# Designing a nanobody against a DUF305 protein

A phenylalanine, the only aromatic residue of the site, sits among the helices of the target, a DUF305 domain-containing protein from Cohnella faecalis.

Target sequence: MIASLWYYQGRSRKGIFDHRAIKPENVFNQCANDFERSAYRRGFEPIAQTMFFEMGTAPVTNGVNANFVREMIPHHEGAVRMSNNVLQFNICPGLKLILYAIITTQCEGIRQLKHLLNHLDNC

Starting nanobody: QVQLVESGGGLVQAGGSLRLSCAASGSISSFEYMGWYRQAPGKQRELVAAINSRDRTLYADSVKGRFTLSRDNAKNTVYLQMNSLKPEDTAVYYCNVQGIMVYWGQGTQVTVSS

Structure prediction before any mutation:
Amino acid sequence: MIASLWYYQGRSRKGIFDHRAIKPENVFNQCANDFERSAYRRGFEPIAQTMFFEMGTAPVTNGVNANFVREMIPHHEGAVRMSNNVLQFNICPGLKLILYAIITTQCEGIRQLKHLLNHLDNC
Amino acid sequence: QVQLVESGGGLVQAGGSLRLSCAASGSISSFEYMGWYRQAPGKQRELVAAINSRDRTLYADSVKGRFTLSRDNAKNTVYLQMNSLKPEDTAVYYCNVQGIMVYWGQGTQVTVSS
């Protein structure tokens, strides 16, 4: 009993208990995997819809370079948003490390692509 | 750090109109996407309408011609004009804003009685 309470109260990254790090299961406990799967999909689907909408409505000009960049910026933004969405769930440490790398590299890529686009109008 | 305030929901008779608004405030760098989703009891949340930073719009087939989405960039606000409302439009309507992060409003109830 007591050990369970300590376990559910969580642990802080600084060694102090943080009850927000361990959350009790909600009212759908008997279908926990289905609930988590549903919550994940609710977050994922709008992000994917936005990404494809932005890619599909990107301006098209004569320059292949600029057209590619305009389509890839929302693609990268989608990857960052999708990564942030799944990080809200209990995921394995290996995947978590990969997601932080994705976010870091994709955010830097977005910044570089936007900067490059300002100089590519005729390519 | 973005706060979304939804308003304009309520009870209306079939054939009537409502105007929803969603005002965004807080630490906002830019809006890439703003839109409305809805969820009826026992159903999954679905896209209703969305507008991007280039004013391109997307509507669900079930609302095309009846709903109009518009945006006021000076107020960081989107509006959903809902005309010719049907009982099937009854749902909680959620504002969604996507920049680097994704934000959701708390929802506003729309109920259309026959």

Numbering is sequential along each chain rather than by an antibody scheme, and CDR1 to CDR3 are the binder's recognition loops. All structures and outcomes come from comparing predicted complexes; none is measured.

## 1. Arg54Tyr

Problem: What does Arg54Tyr in CDR2 do?

Solution: The modelled interface improves, and the substitution is kept. Arginine's salt bridge to target Glu54 and hydrogen bonds to target Thr57 disappear, but tyrosine still rests against target Pro59. Aromatic rings suit proline, and new contacts from binder Arg45 and Arg56 may also help.

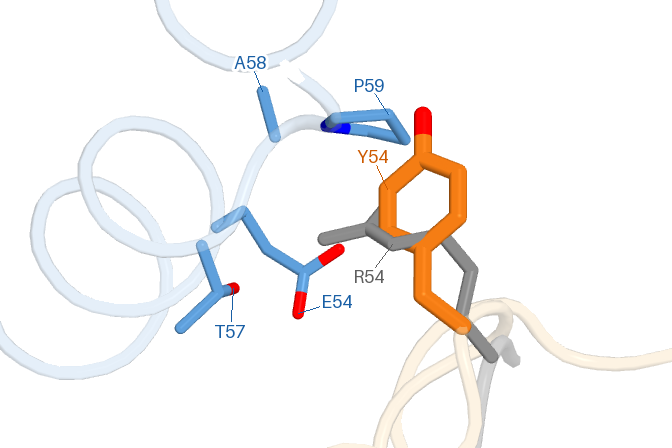
Arg54Tyr, with the old side chain gray, the new one orange, and target Glu54, Thr57 and Pro59 blue. Each close-up shows one of several predicted models, with close polar atoms joined by dashes; the description keeps to bonds found in a majority of the models.

## 2. Arg56Ile, Gln98Trp

Problem: How do Arg56Ile in CDR2 and Gln98Trp in CDR3 fare?

Solution: The variant badly underperforms in silico and is discarded. It cannot be placed reliably. Losing glutamine's hydrogen bonds to target Thr50 and the Pro46 backbone may matter, as may disturbing arginine's packing on target Phe53 and Thr57.

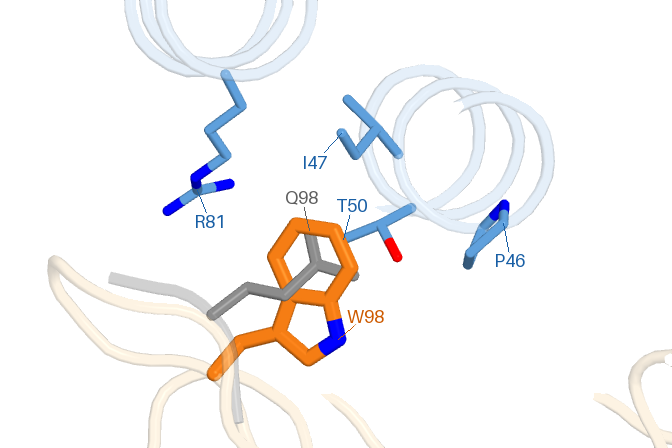
Gln98Trp with target Pro46, Thr50 and Arg81.

## 3. Asn52Tyr, Leu58Trp

Problem: What follows from Asn52Tyr and Leu58Trp in CDR2?

Solution: The modelled interface deteriorates sharply, so neither stays. Both original residues touch target Phe53, and larger rings may crowd it, though the new arrangement is too uncertain to tell.

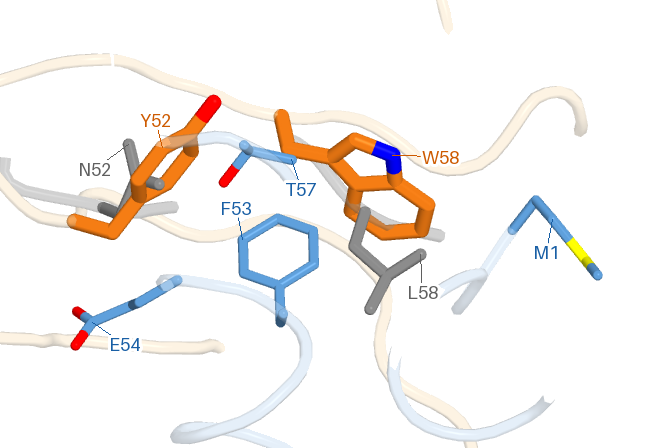
Asn52Tyr and Leu58Trp with target Phe53, Glu54 and Thr57.

## 4. Gly99Asp, Val102Ile

Problem: What happens with Gly99Asp and Val102Ile in CDR3?

Solution: A weaker binder is expected, and the pair is dropped. Aspartate keeps glycine's backbone hydrogen bond to target Arg81, while isoleucine, like valine, touches target Ile47 and Arg81. Contacts are even gained elsewhere, leaving the decline unexplained.

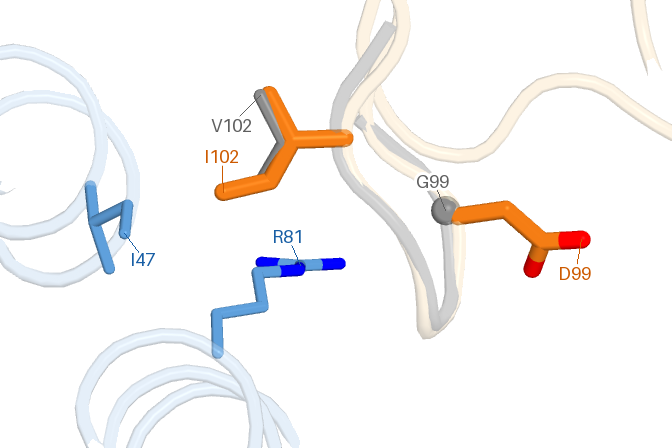
Gly99Asp and Val102Ile with target Ile47 and Arg81.

## 5. Asn52Asp

Problem: What does Asn52Asp do alone?

Solution: It is expected to give a far weaker binder and is rejected. Asparagine hydrogen-bonds to target Glu54 and Thr57; with aspartate, no dependable complex emerges. Since size hardly changes, repulsion from target Glu54 is a likely cause.

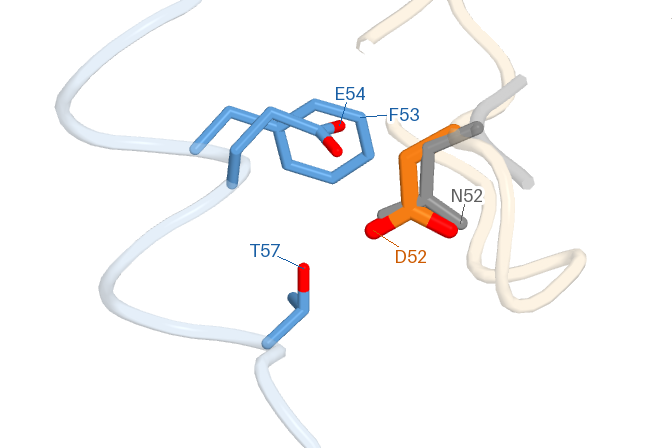
Asn52Asp laid onto the earlier design's pose, with target Phe53, Glu54 and Thr57.

## 6. Tyr33Val, Asn52Asp, Leu58Tyr

Problem: What if Tyr33Val in CDR1 accompanies Asn52Asp and Leu58Tyr?

Solution: The modelled interface deteriorates severely, and all are discarded. Each original residue touches target Phe53, but the new contacts are uncertain. Asn52Asp alone causes a similar decline, so its companions cannot be judged.

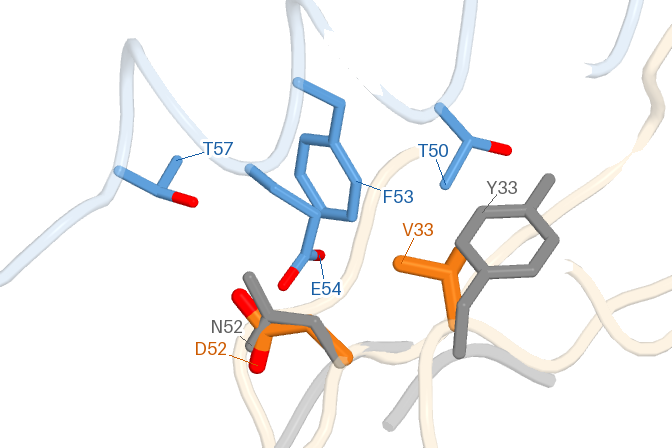
Tyr33Val and Asn52Asp laid onto the earlier design's pose, with target Thr50, Phe53 and Glu54.

## 7. Gly99Asp, Ile100Leu

Problem: How does Gly99Asp fare with Ile100Leu in CDR3?

Solution: This pair outperforms the best design so far in silico and is carried forward. The backbone bond to target Arg81 persists. Leucine, like isoleucine, only grazes target Val80 and Ile110, but also brushes target Glu77, Asn84 and Cys107. The contrast with variant 4 suggests that aspartate's accompanying substitution matters.

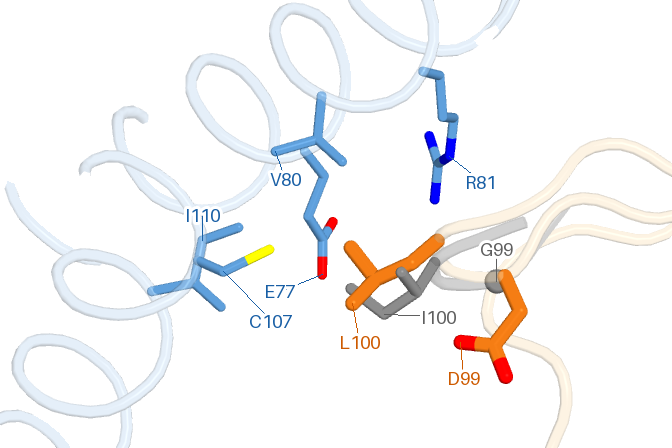
Gly99Asp and Ile100Leu with target Glu77, Val80, Arg81 and Ile110.

## 8. Tyr33Thr, Ser53Arg

Problem: What comes of Tyr33Thr in CDR1 and Ser53Arg in CDR2?

Solution: A stronger binder is expected, and both stay. Threonine preserves packing against target Thr50 and Phe53 while adding a hydrogen bond to target Glu54. Arginine replaces an unengaged serine and forms a salt bridge with target Glu77. Either could help by complementing this acidic patch.

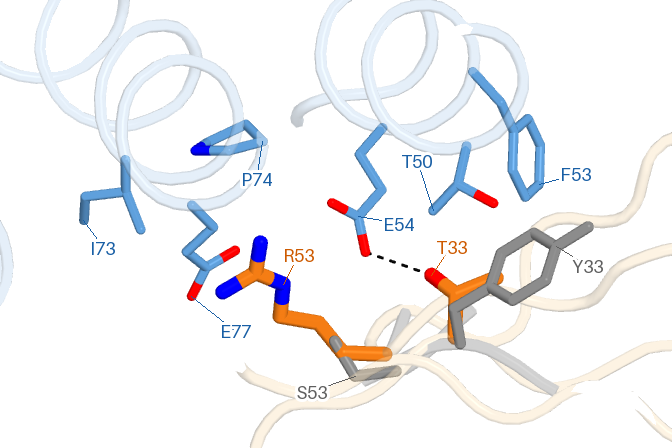
Tyr33Thr and Ser53Arg with target Thr50, Phe53, Glu54 and Glu77.

## 9. Phe31Asp, Leu58Ile

Problem: What do Phe31Asp in CDR1 and Leu58Ile in CDR2 do?

Solution: The modelled interface improves, and both are retained. Phenylalanine has no lasting contact, whereas aspartate forms a salt bridge with target Lys114, perhaps outweighing repulsion from target Glu77. Isoleucine takes over leucine's contact with target Phe53.

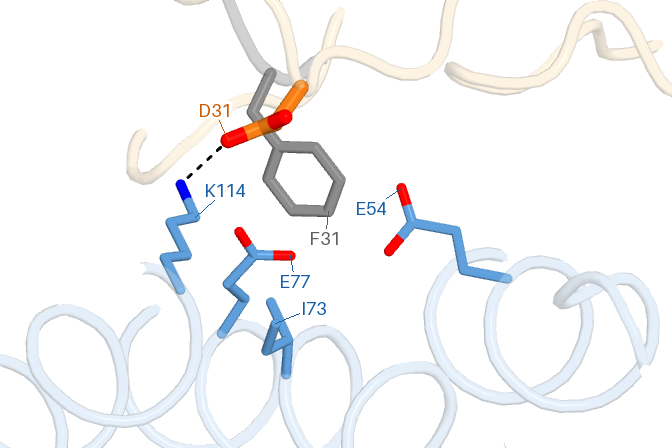
Phe31Asp with target Glu77 and Lys114.

## 10. Gln98Arg, Leu100Met

Problem: How do Gln98Arg and Leu100Met in CDR3 fare?

Solution: In silico, the variant underperforms by a wide margin and is dropped. Its placement is unreliable. As in variant 2, losing glutamine's hydrogen bonds is a plausible cause, although leucine's packing on target Glu77 and Val80 is also at stake.

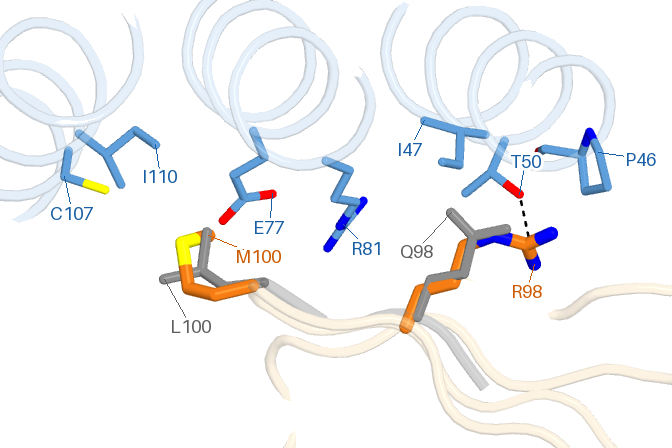
Gln98Arg and Leu100Met with target Pro46, Thr50, Glu77 and Arg81.

## 11. Asn52Ala, Ile58Phe

Problem: What results from Asn52Ala and Ile58Phe?

Solution: The prediction is essentially level, so the best design so far stands. Alanine loses the hydrogen bond to target Thr57 but touches target Phe53 and Glu54, suggesting that the bond is dispensable. Phenylalanine, like isoleucine, meets target Phe53.

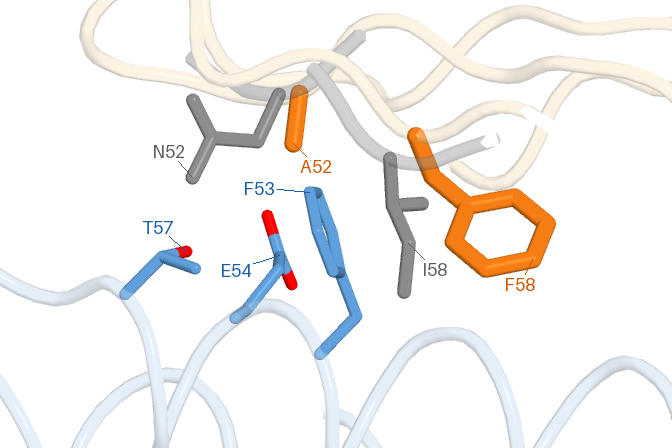
Asn52Ala and Ile58Phe with target Phe53, Glu54 and Thr57.

## 12. Asp55Gly

Problem: What is the effect of Asp55Gly in CDR2?

Solution: The modelled interface holds about steady, and the substitution is not adopted. Neither residue consistently reaches the target, which probably explains the indifference.

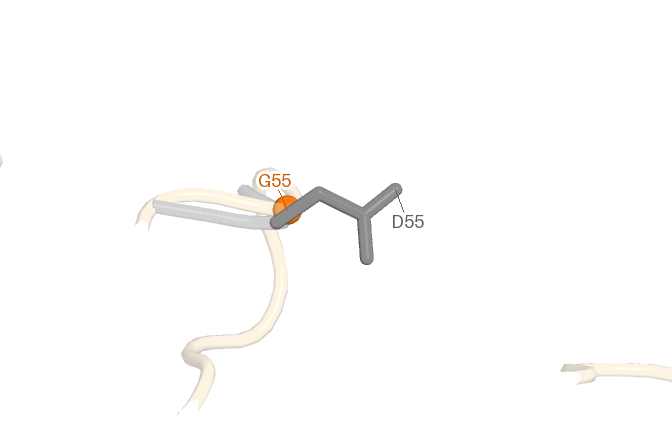
Asp55Gly, with no target residue near enough to draw.

## 13. Asp31Asn, Ile58Phe, Val102Ala

Problem: What happens with Asp31Asn, Ile58Phe and Val102Ala, one in each loop?

Solution: A much weaker binder is expected, so none stays. Asparagine gives up the salt bridge to target Lys114, alanine loses valine's packing on target Ile47 and Arg81, and binder Gln98 loses its bonds to target Pro46 and Thr50. These losses seem likelier causes than Ile58Phe, which preserves contact with target Phe53.

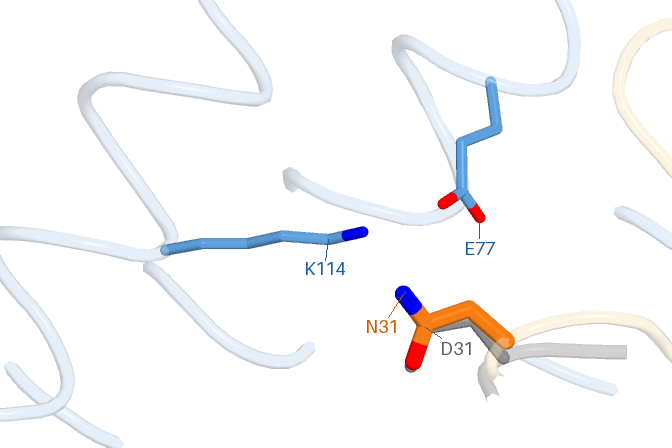
Asp31Asn with target Glu77 and Lys114.

## 14. Asp31Lys, Arg53Phe, Leu100Ile

Problem: How do Asp31Lys, Arg53Phe and Leu100Ile fare together?

Solution: The modelled interface deteriorates, and the variant is set aside. Lysine and phenylalanine find no stable partners, forfeiting salt bridges to target Lys114, Glu54 and Glu77. Isoleucine still touches target Glu77 and Val80, so lost charge pairing is the likelier explanation.

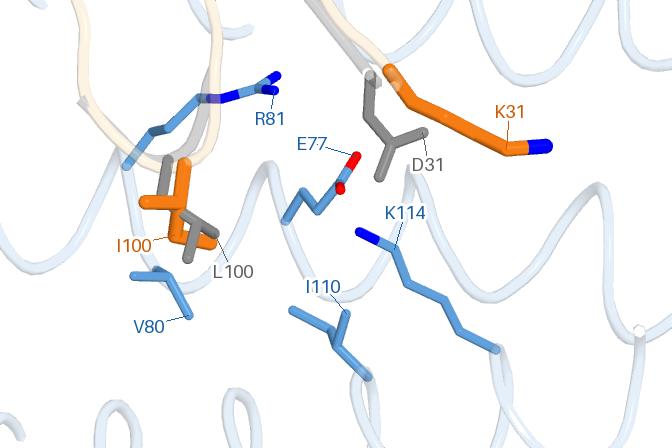
Asp31Lys and Leu100Ile with target Glu77, Val80 and Lys114.

## 15. Ile51His, Asn52Trp

Problem: What follows from Ile51His and Asn52Trp in CDR2?

Solution: The pair greatly underperforms in silico and is rejected. Histidine loses isoleucine's faint contact with target Phe53. Tryptophan spreads over target Thr50, Phe53 and Glu54 without asparagine's hydrogen bond, while binder Thr33 and Ala50 lose their packing on target Phe53. Crowding is plausible, though histidine may also disturb the loop.

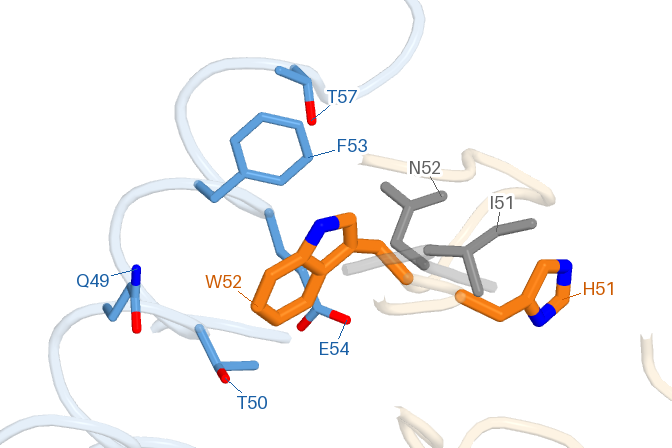
Ile51His and Asn52Trp with target Thr50, Phe53 and Glu54.

## 16. Glu32Ser, Asn52Gly, Arg53Lys

Problem: What comes of Glu32Ser in CDR1 with Asn52Gly and Arg53Lys?

Solution: The variant outperforms the best design so far in silico and replaces it. Lysine keeps the salt bridge to target Glu77 and trades the one to target Glu54 for packing and a backbone hydrogen bond. Glycine only skims the target and may let the loop settle closer. Serine, like the glutamate it replaces, makes no lasting contact.

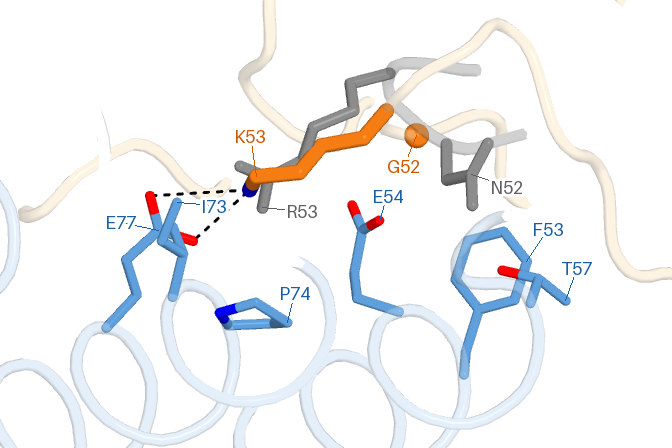
Asn52Gly and Arg53Lys with target Phe53, Glu54 and Glu77.

## 17. Thr33Asn, Ile58Leu, Leu100Met

Problem: What do Thr33Asn, Ile58Leu and Leu100Met do?

Solution: The variant is expected to be a weaker binder and is not kept. Asparagine retains the bond to target Glu54 but loses target Phe53, which binder Leu58 still touches. Methionine moves from target Glu77 to target Asn84 and Cys107, and binder Arg45 loses its bond to the backbone of target Arg42. Any of these shifts could contribute.

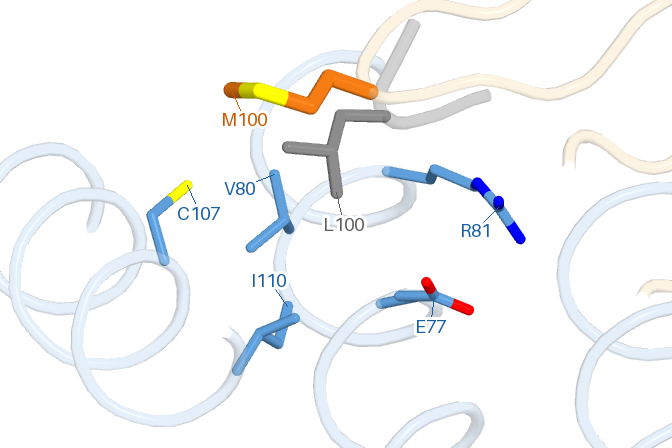
Leu100Met with target Glu77, Val80 and Cys107.

## What this target wants

Variant 16 is the overall best, with a confidently predicted interface that far outperforms the start in silico.

Final sequence: QVQLVESGGGLVQAGGSLRLSCAASGSISSDSTMGWYRQAPGKQRELVAAIGKYDRTIYADSVKGRFTLSRDNAKNTVYLQMNSLKPEDTAVYYCNVQDLMVYWGQGTQVTVSS

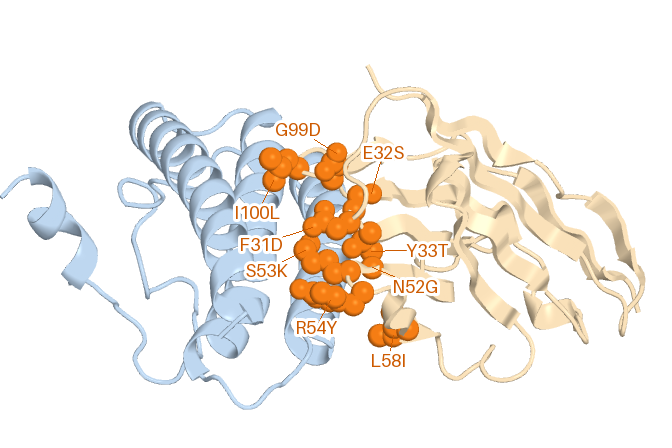
The final complex, with the target pale blue, the binder pale orange and side chains that differ from the start as orange spheres.

Around target Phe53 and Glu54, the predictions favor compact binder residues: Thr33 to pack and hydrogen-bond, Ile58 to pack, and something small and neutral at position 52. They also favor matched charges, with binder Lys53 facing target Glu77 and binder Asp31 facing target Lys114, plus the ring of binder Tyr54 against target Pro59.

In CDR3, the favored designs keep Gln98 hydrogen-bonded to target Pro46 and Thr50, hydrophobic Val102 against target Ile47, and the backbone of position 99 bonded to target Arg81, with Leu100 alongside. The binder's framework aromatics Tyr37 and Trp104 cover target Pro46.

The predictions argue against acidic or bulky residues at binder position 52, large replacements for binder Gln98, and giving up the charge pairs. Most of these preferences are inferred from combined substitutions, since only Arg54Tyr, Asn52Asp and Asp55Gly are tested alone.